Substitutions in a minibinder against an OmpR/PhoB-type domain

The binder covered a surface of helices and loops, rich in arginine and patched with small nonpolar side chains, on an OmpR/PhoB-type domain-containing protein from the Rhizobium/Agrobacterium group. All structures and binding changes were computed from modelled interfaces, not measured.

Target sequence: MNHIPQTSQFCCPSCGGHIGTAAPLEQVVENITQPSRRIIMAMLAEKPGKAVYRDRIIDRIYGGRADGGPDTADHVIAAIVSQLRRQIEPFGWTITNSRGGAGNLAQWRLIPVEVTP

Starting binder, 88 residues: QRELDFEYYLDLDYVVDLADRILKNEDASKKELERALSAADIMLKMLEEDMETADEEDDPDEKEDYSIIYEYLKKRRDEIKEKIKKLN

A model of the two together, with the target as the first chain:
């Protein structure tokens, strides 16, 4: 999806029409129909650019279950975030995964897709 | 455009949870099992596409996450199919 920004590069989440800048976050969130993707998007969109840690997302999605979620909860959440990233990139937003050195914690940040004149 | 909207409603965690729950439900109807099977089949197709994308982006961590979930869900889907066959 890396094109020269000669014309409108993004799509409106509501109508599909081309837009030249990232869509308003409220509009992006409103157009996510998958419940867990929407929850994660809302968490990321609270403060764009700030880290949201995997453990916090797991607690939000699975924290109400008596069994604590499936053994694969870490992988399920990471996969959902990756699916969400590709879903929102056409609207001008992306999700980065921060990696630290030893002792790193999986964390994601919502940022706008870079556009160059 | 609208024919692809179904993918916008299916969430990965929901499909995994549904497959787990439906197999533990001794009273699940054939219709309920078929619904869970359909959701699993759709999600498995999406995961295949996701794994292809992760390969193209050279992202082995994403590919591993998708692959683990793919294997898990495929096993559950096969068990659902088996349970449907036993209901005649």
């Amino acid at each position: 999806m890396n094109h020269i920004p000669q014309t409108s590069q993004f799509c409106c989440p509501s109508c599909g029409g081309h837009i030249g800048t990232a869509a308003p976050l409220e509009q992006v969130v409103e157009n996510i129909t998958q419940p867990s993707r929407r929850i994660i998007m809302a968490m990321l969109a609270e403060k764009p650019g700030k880290a949201v840690y995997r453990d916090r997302i797991i607690d939000r999605i699975y924290g109400g279950r008596a069994d604590g979620g499936p053994d694969t909860a870490d992988h399920v959440i990471a996969a959902i975030v990756s699916q969400l990233r590709r879903q929102i990139e056409p609207f001008g937003w992306t999700i980065t995964n921060s990696r630290g050195g030893a002792g790193n914690l999986a964390q994601w940040r919502l940022i706008p897709v870079e556009v160059t004149p | 455009q609208r024919e692809l909207d179904f993918e916008y409603y299916l969430d990965l965690d929901y499909v995994v949870d549904l497959a787990d729950r439906i197999l533990k439900n001794e009273d699940a109807s054939k219709k309920e099992l078929e619904r869970a099977l359909s959701a699993a089949d759709i999600m498995l197709k999406m995961l295949e596409e996701d794994m292809e994308t992760a390969d193209e982006e050279d992202d082995p961590d994403e590919k591993e996450d998708y692959s683990i979930i793919y294997e898990y869900l495929k096993k559950r889907r096969d068990e659902i199919k088996e349970k449907i066959k036993k209901l005649n």

Each trial altered the parent sequence, the best binder up to that point.

1. Checked in silico, D to E at position 13 with K to R at position 24 looked like an upgrade. In the binder's second helix, the longer E13 traded a hydrogen bond to target S36 for a salt bridge to R65 and lay against I61 and Y62. R24 reached target D67, whereas lysine had no steady partner. Either could have helped, and both entered the parent sequence.

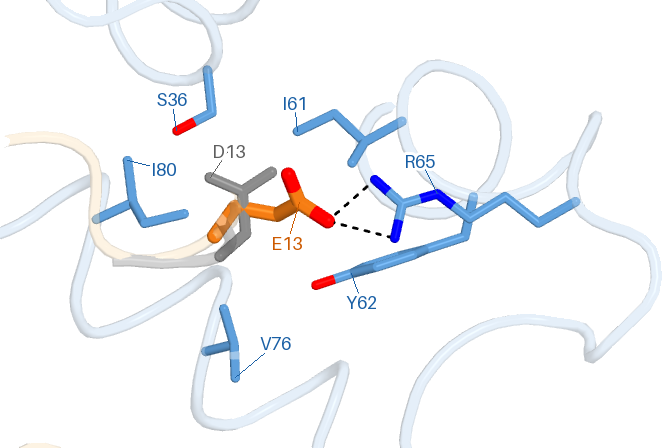
D13E near target S36, I61, Y62 and R65, with the old side chain gray, the new orange and target residues blue. Only one of the repeated predictions is pictured each time, with dashes for its possible hydrogen bonds; the text follows the consensus of the predictions, so the two can differ.

2. With D to N at position 11 and E to L at position 62, predicted binding was strongly disfavoured. Binder D11, in a loop, had hydrogen-bonded to target S36, including its backbone, while E62 in the fourth helix had paired with target R85 and R86. Both charges were removed, and no reliable complex emerged.

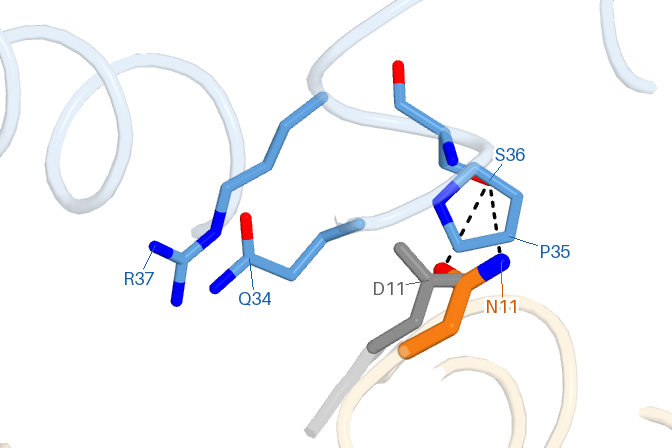
D11N beside target Q34, P35, S36 and R37.

3. Changing D to L at position 11 and E to Y at position 57 made the predicted hold far looser. No credible binding arrangement was found. Leucine's side chain cannot hydrogen-bond to target S36, nor can tyrosine replace the third helix's salt bridges to target R85 and R86.

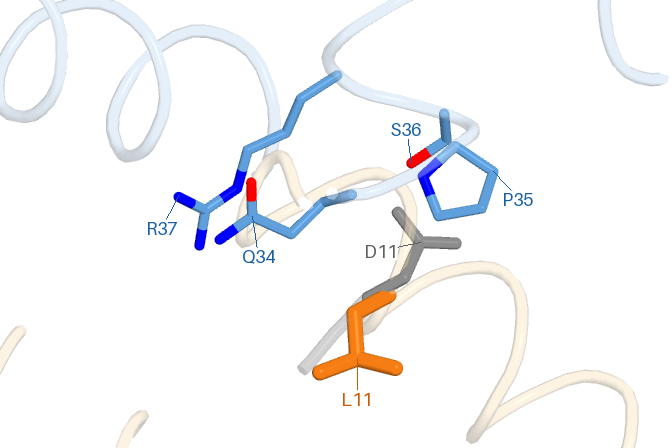
D11L overlaid on the parent's pose, near target Q34 to R37.

4. In the model, L to F at position 12 with M to L at position 46 was a large downgrade. Binder L12 had rested on target I80; phenylalanine also reached A79 and Q83, while position 46 remained marginal. The binder shifted, loosening its fit around target S36 and I61, perhaps to accommodate the ring.

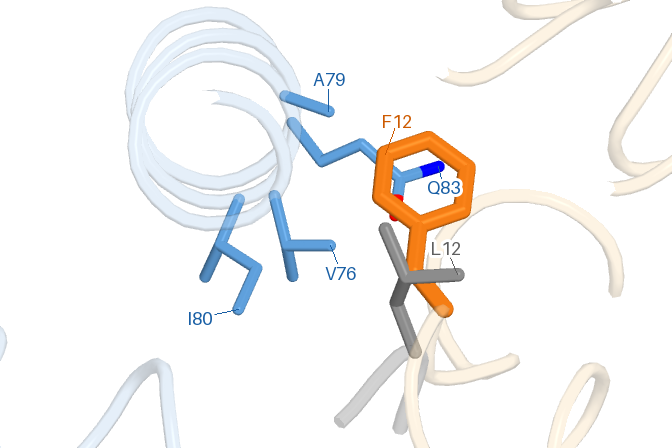
L12F among target V76, A79, I80 and Q83.

5. Under E to Q at position 7 and L to V at position 12, the modelled interaction was disfavoured. In the first helix, Q7 lost contact with target T33, and the shorter V12 only grazed target I80. Either loss could have mattered.

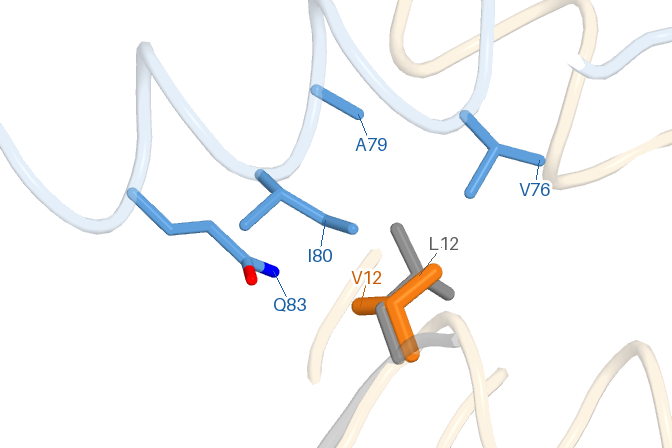
L12V facing target V76, A79, I80 and Q83.

6. Substituting D to S at position 11 and A to R at position 54 greatly loosened the computed hold. Serine gave up the hydrogen bonds to target S36. R54, in the third helix, bonded to target S82 but brought positive charge close to R85, which probably added repulsion.

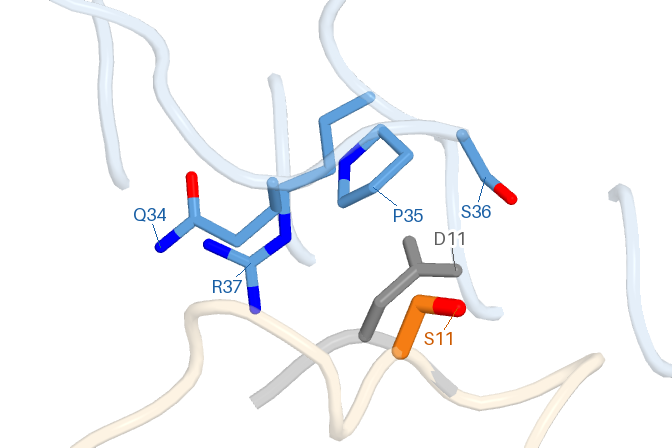
D11S near target Q34, P35, S36 and R37.

7. Modelling L to R at position 12 with I to W at position 69 indicated a severe downgrade. The complex could not be placed reliably. Plausibly, a charge suited target I80 poorly, or tryptophan was too bulky where isoleucine, in the fourth helix, had met target H75 and V76.

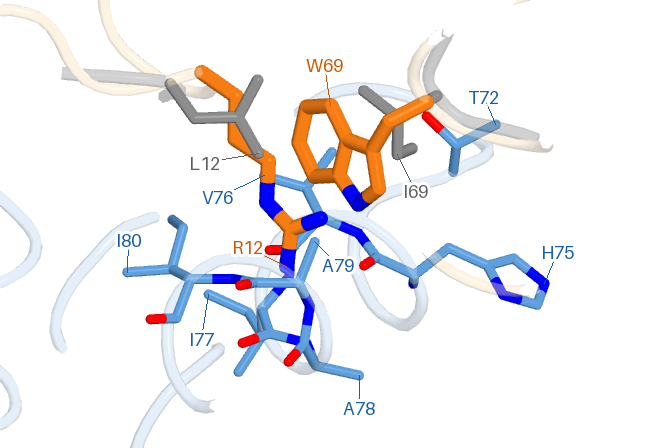
L12R and I69W overlaid on the parent's pose, by target T72 and H75 to I80.

8. With E to W at position 13 and D to Y at position 65, binding was predicted to suffer. W13 still touched target S36, I61 and Y62 but had no bond to R65. In the fourth helix, Y65 lay against target A78 and A79 but lost aspartate's hydrogen bond to H75. Larger nonpolar surfaces apparently did not repay those polar losses.

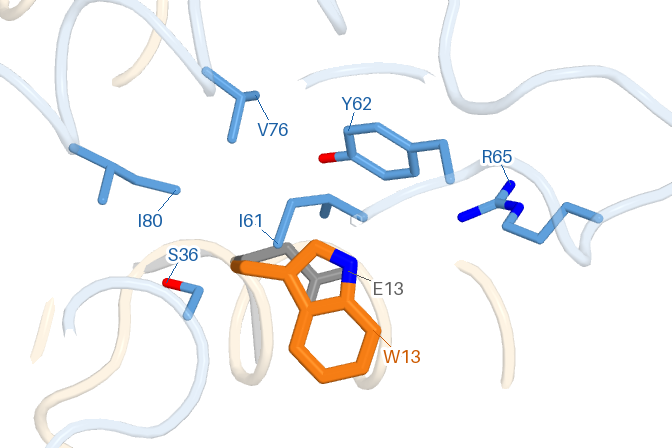
E13W near target S36, I61, Y62 and R65.

9. Changing E to Y at position 13 and E to H at position 57 left the predicted hold about the same. Unlike tryptophan, tyrosine hydrogen-bonded to target R65, suggesting that a polar link could serve without a charge. H57 lost the salt bridges to target R85 and R86 at no evident net cost. The parent sequence was retained.

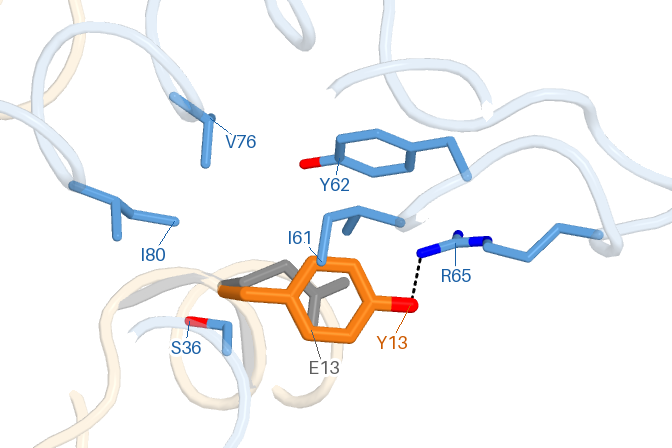
E13Y near target S36, I61, Y62 and R65.

10. In silico, L to S at position 10 with E to D at position 57 looked roughly even. At the end of the first helix, S10 turned glancing contacts with target Q34 and R37 into hydrogen bonds. The shorter D57 kept target R86 but lost R85. Neither substitution was kept.

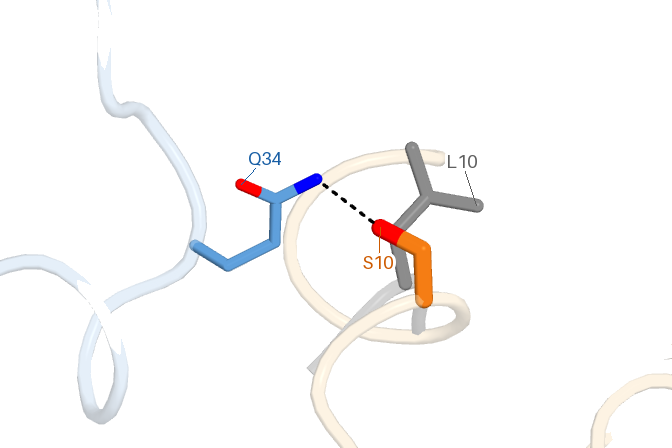
L10S beside target Q34.

11. Under D to N at position 17 and D to T at position 20, computed binding was essentially unaffected, and the parent stood. Both sat in the second helix. N17 replaced a salt bridge to target R65 with a hydrogen bond, and T20 gave up only a faint touch on target P70.

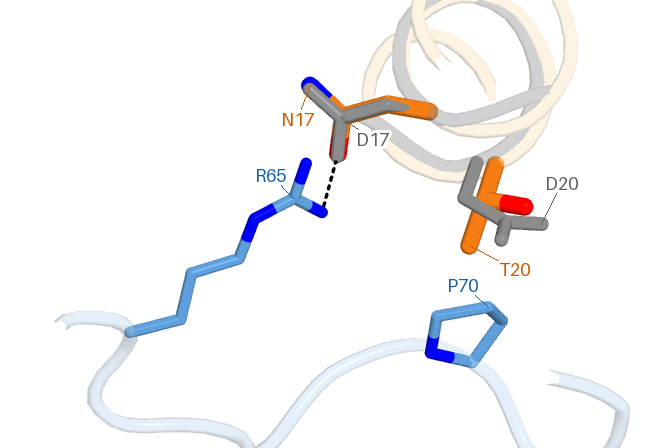
D17N and D20T near target R65 and P70.

12. Substituting E to W at position 62 and D to S at position 65 neither tightened nor loosened the predicted hold appreciably. Tryptophan lost the salt bridges but spread over target A78, S82, R85 and N97, bonding to the A78 backbone, which may have compensated. Serine preserved the hydrogen bond to target H75. The parent again stood.

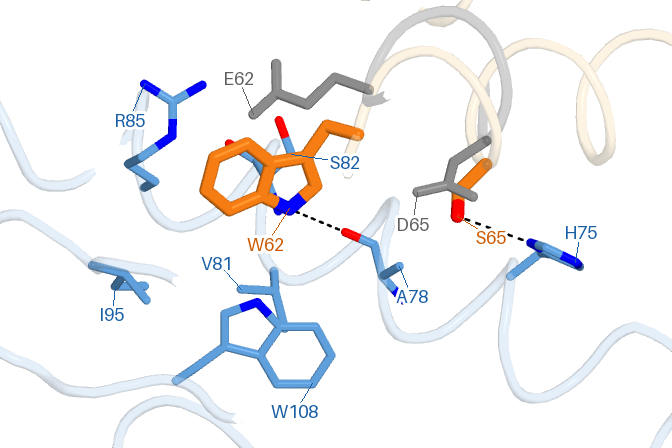
E62W and D65S near target H75, A78, S82 and R85.

13. When modelled, D to R at position 20 with I to V at position 69 looked like an improvement. Aspartate had scarcely reached the target loop; R20 paired with its D67, bonded to the G69 backbone and lay along P70. V69 kept target H75 and V76, while binder V16 and Y72 also settled against target P70. Arginine seemed the likelier cause, although it was not tested alone. Both joined the parent sequence.

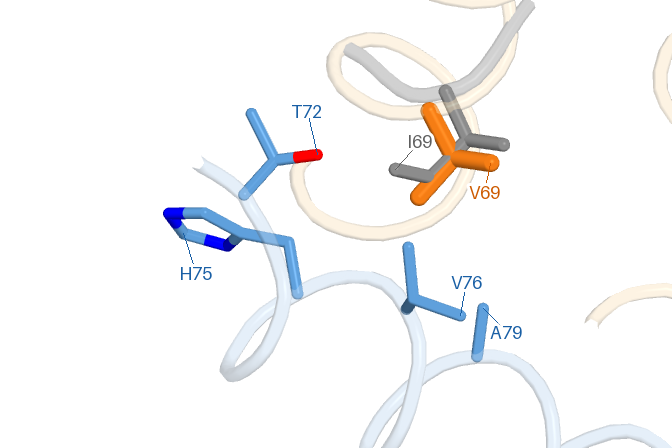
I69V among target T72, H75, V76 and A79.

14. With R to Y at position 20 and A to G at position 54, the predicted interaction was disfavoured. Y20 only brushed target D67, and binder R24 lost its salt bridge there too, consistent with this loop preferring positive partners. G54 remained peripheral, although glycine can destabilize a helix.

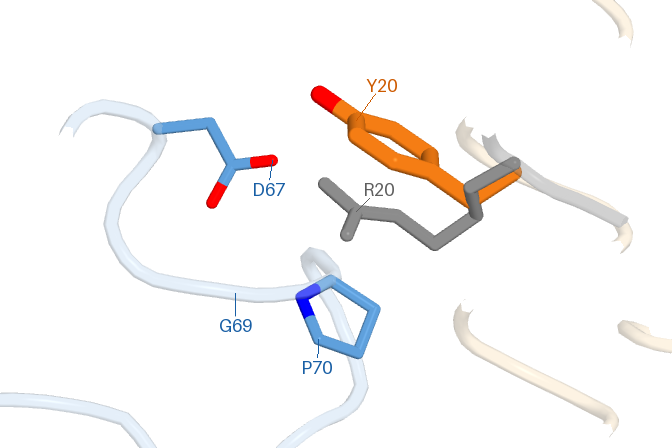
R20Y near target D67, G69 and P70.

15. Changing D to M at position 50 and V to Q at position 69 left the computed hold much looser. No dependable complex was obtained. Methionine could not replace the third helix's hydrogen bond to target Q83, and polar glutamine may have suited target V76 poorly.

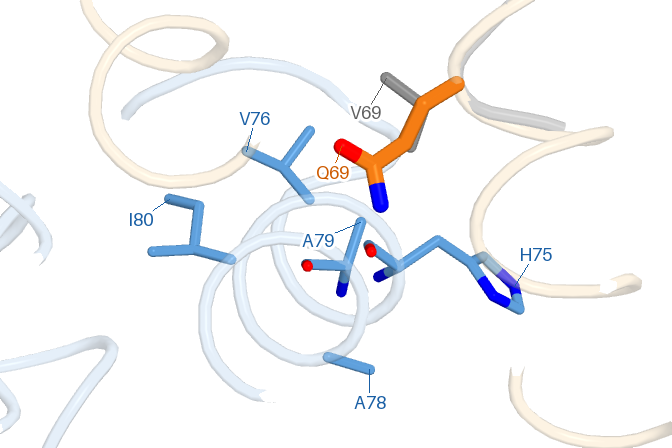
V69Q overlaid on the parent's pose, near target H75, V76 and A79.

16. Checked computationally, Y to R at position 8 with I to T at position 68 made little difference and was not adopted. In the first helix, R8 exchanged contact with target P35 for a backbone hydrogen bond to Q34. In the fourth, threonine touched target T72 and H75 as isoleucine had.

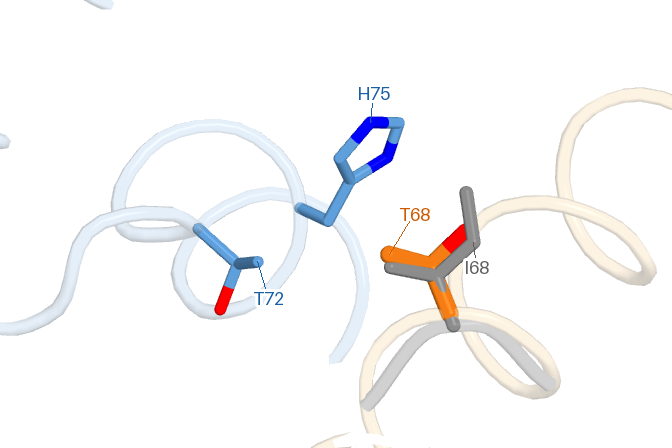
I68T beside target T72 and H75.

The best design came from trial 13. It carried E13, R20, R24 and V69 and was predicted to bind better than the starting binder, with a confidently modelled interface.

Final binder: QRELDFEYYLDLEYVVDLARRILRNEDASKKELERALSAADIMLKMLEEDMETADEEDDPDEKEDYSIVYEYLKKRRDEIKEKIKKLN

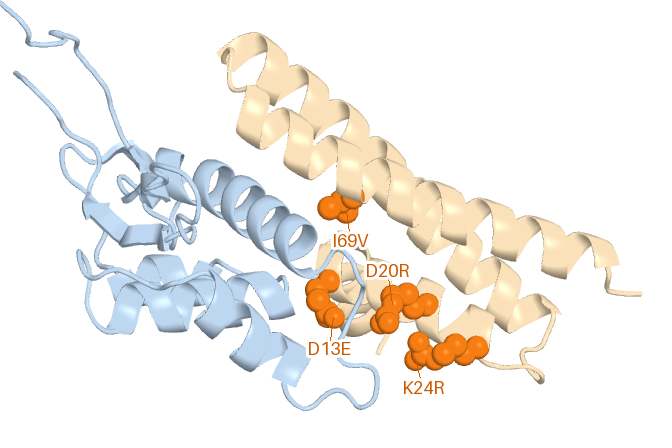
The final complex, with the target pale blue, the binder pale orange and side chains differing from the start as orange spheres.

Because substitutions came in pairs, the preferences at single positions were inferences. The predictions favoured aspartate at binder position 11 against target S36, a side chain at 13 able to cover target I61 and Y62 while bonding to R65, and arginines at 20 and 24 facing target D67. They also favoured moderate aliphatic side chains: leucine at 12 on target I80, and valine or isoleucine at 69 on target V76. Hydrogen-bonding groups at binder positions 50 and 65 appeared to suit target Q83 and H75, while 8, 10, 17, 57, 62 and 68 each tolerated some change. The predictions argued against replacing binder D11, putting bulky or polar groups at 12 or 69, and placing positive charge at 54 beside target R85.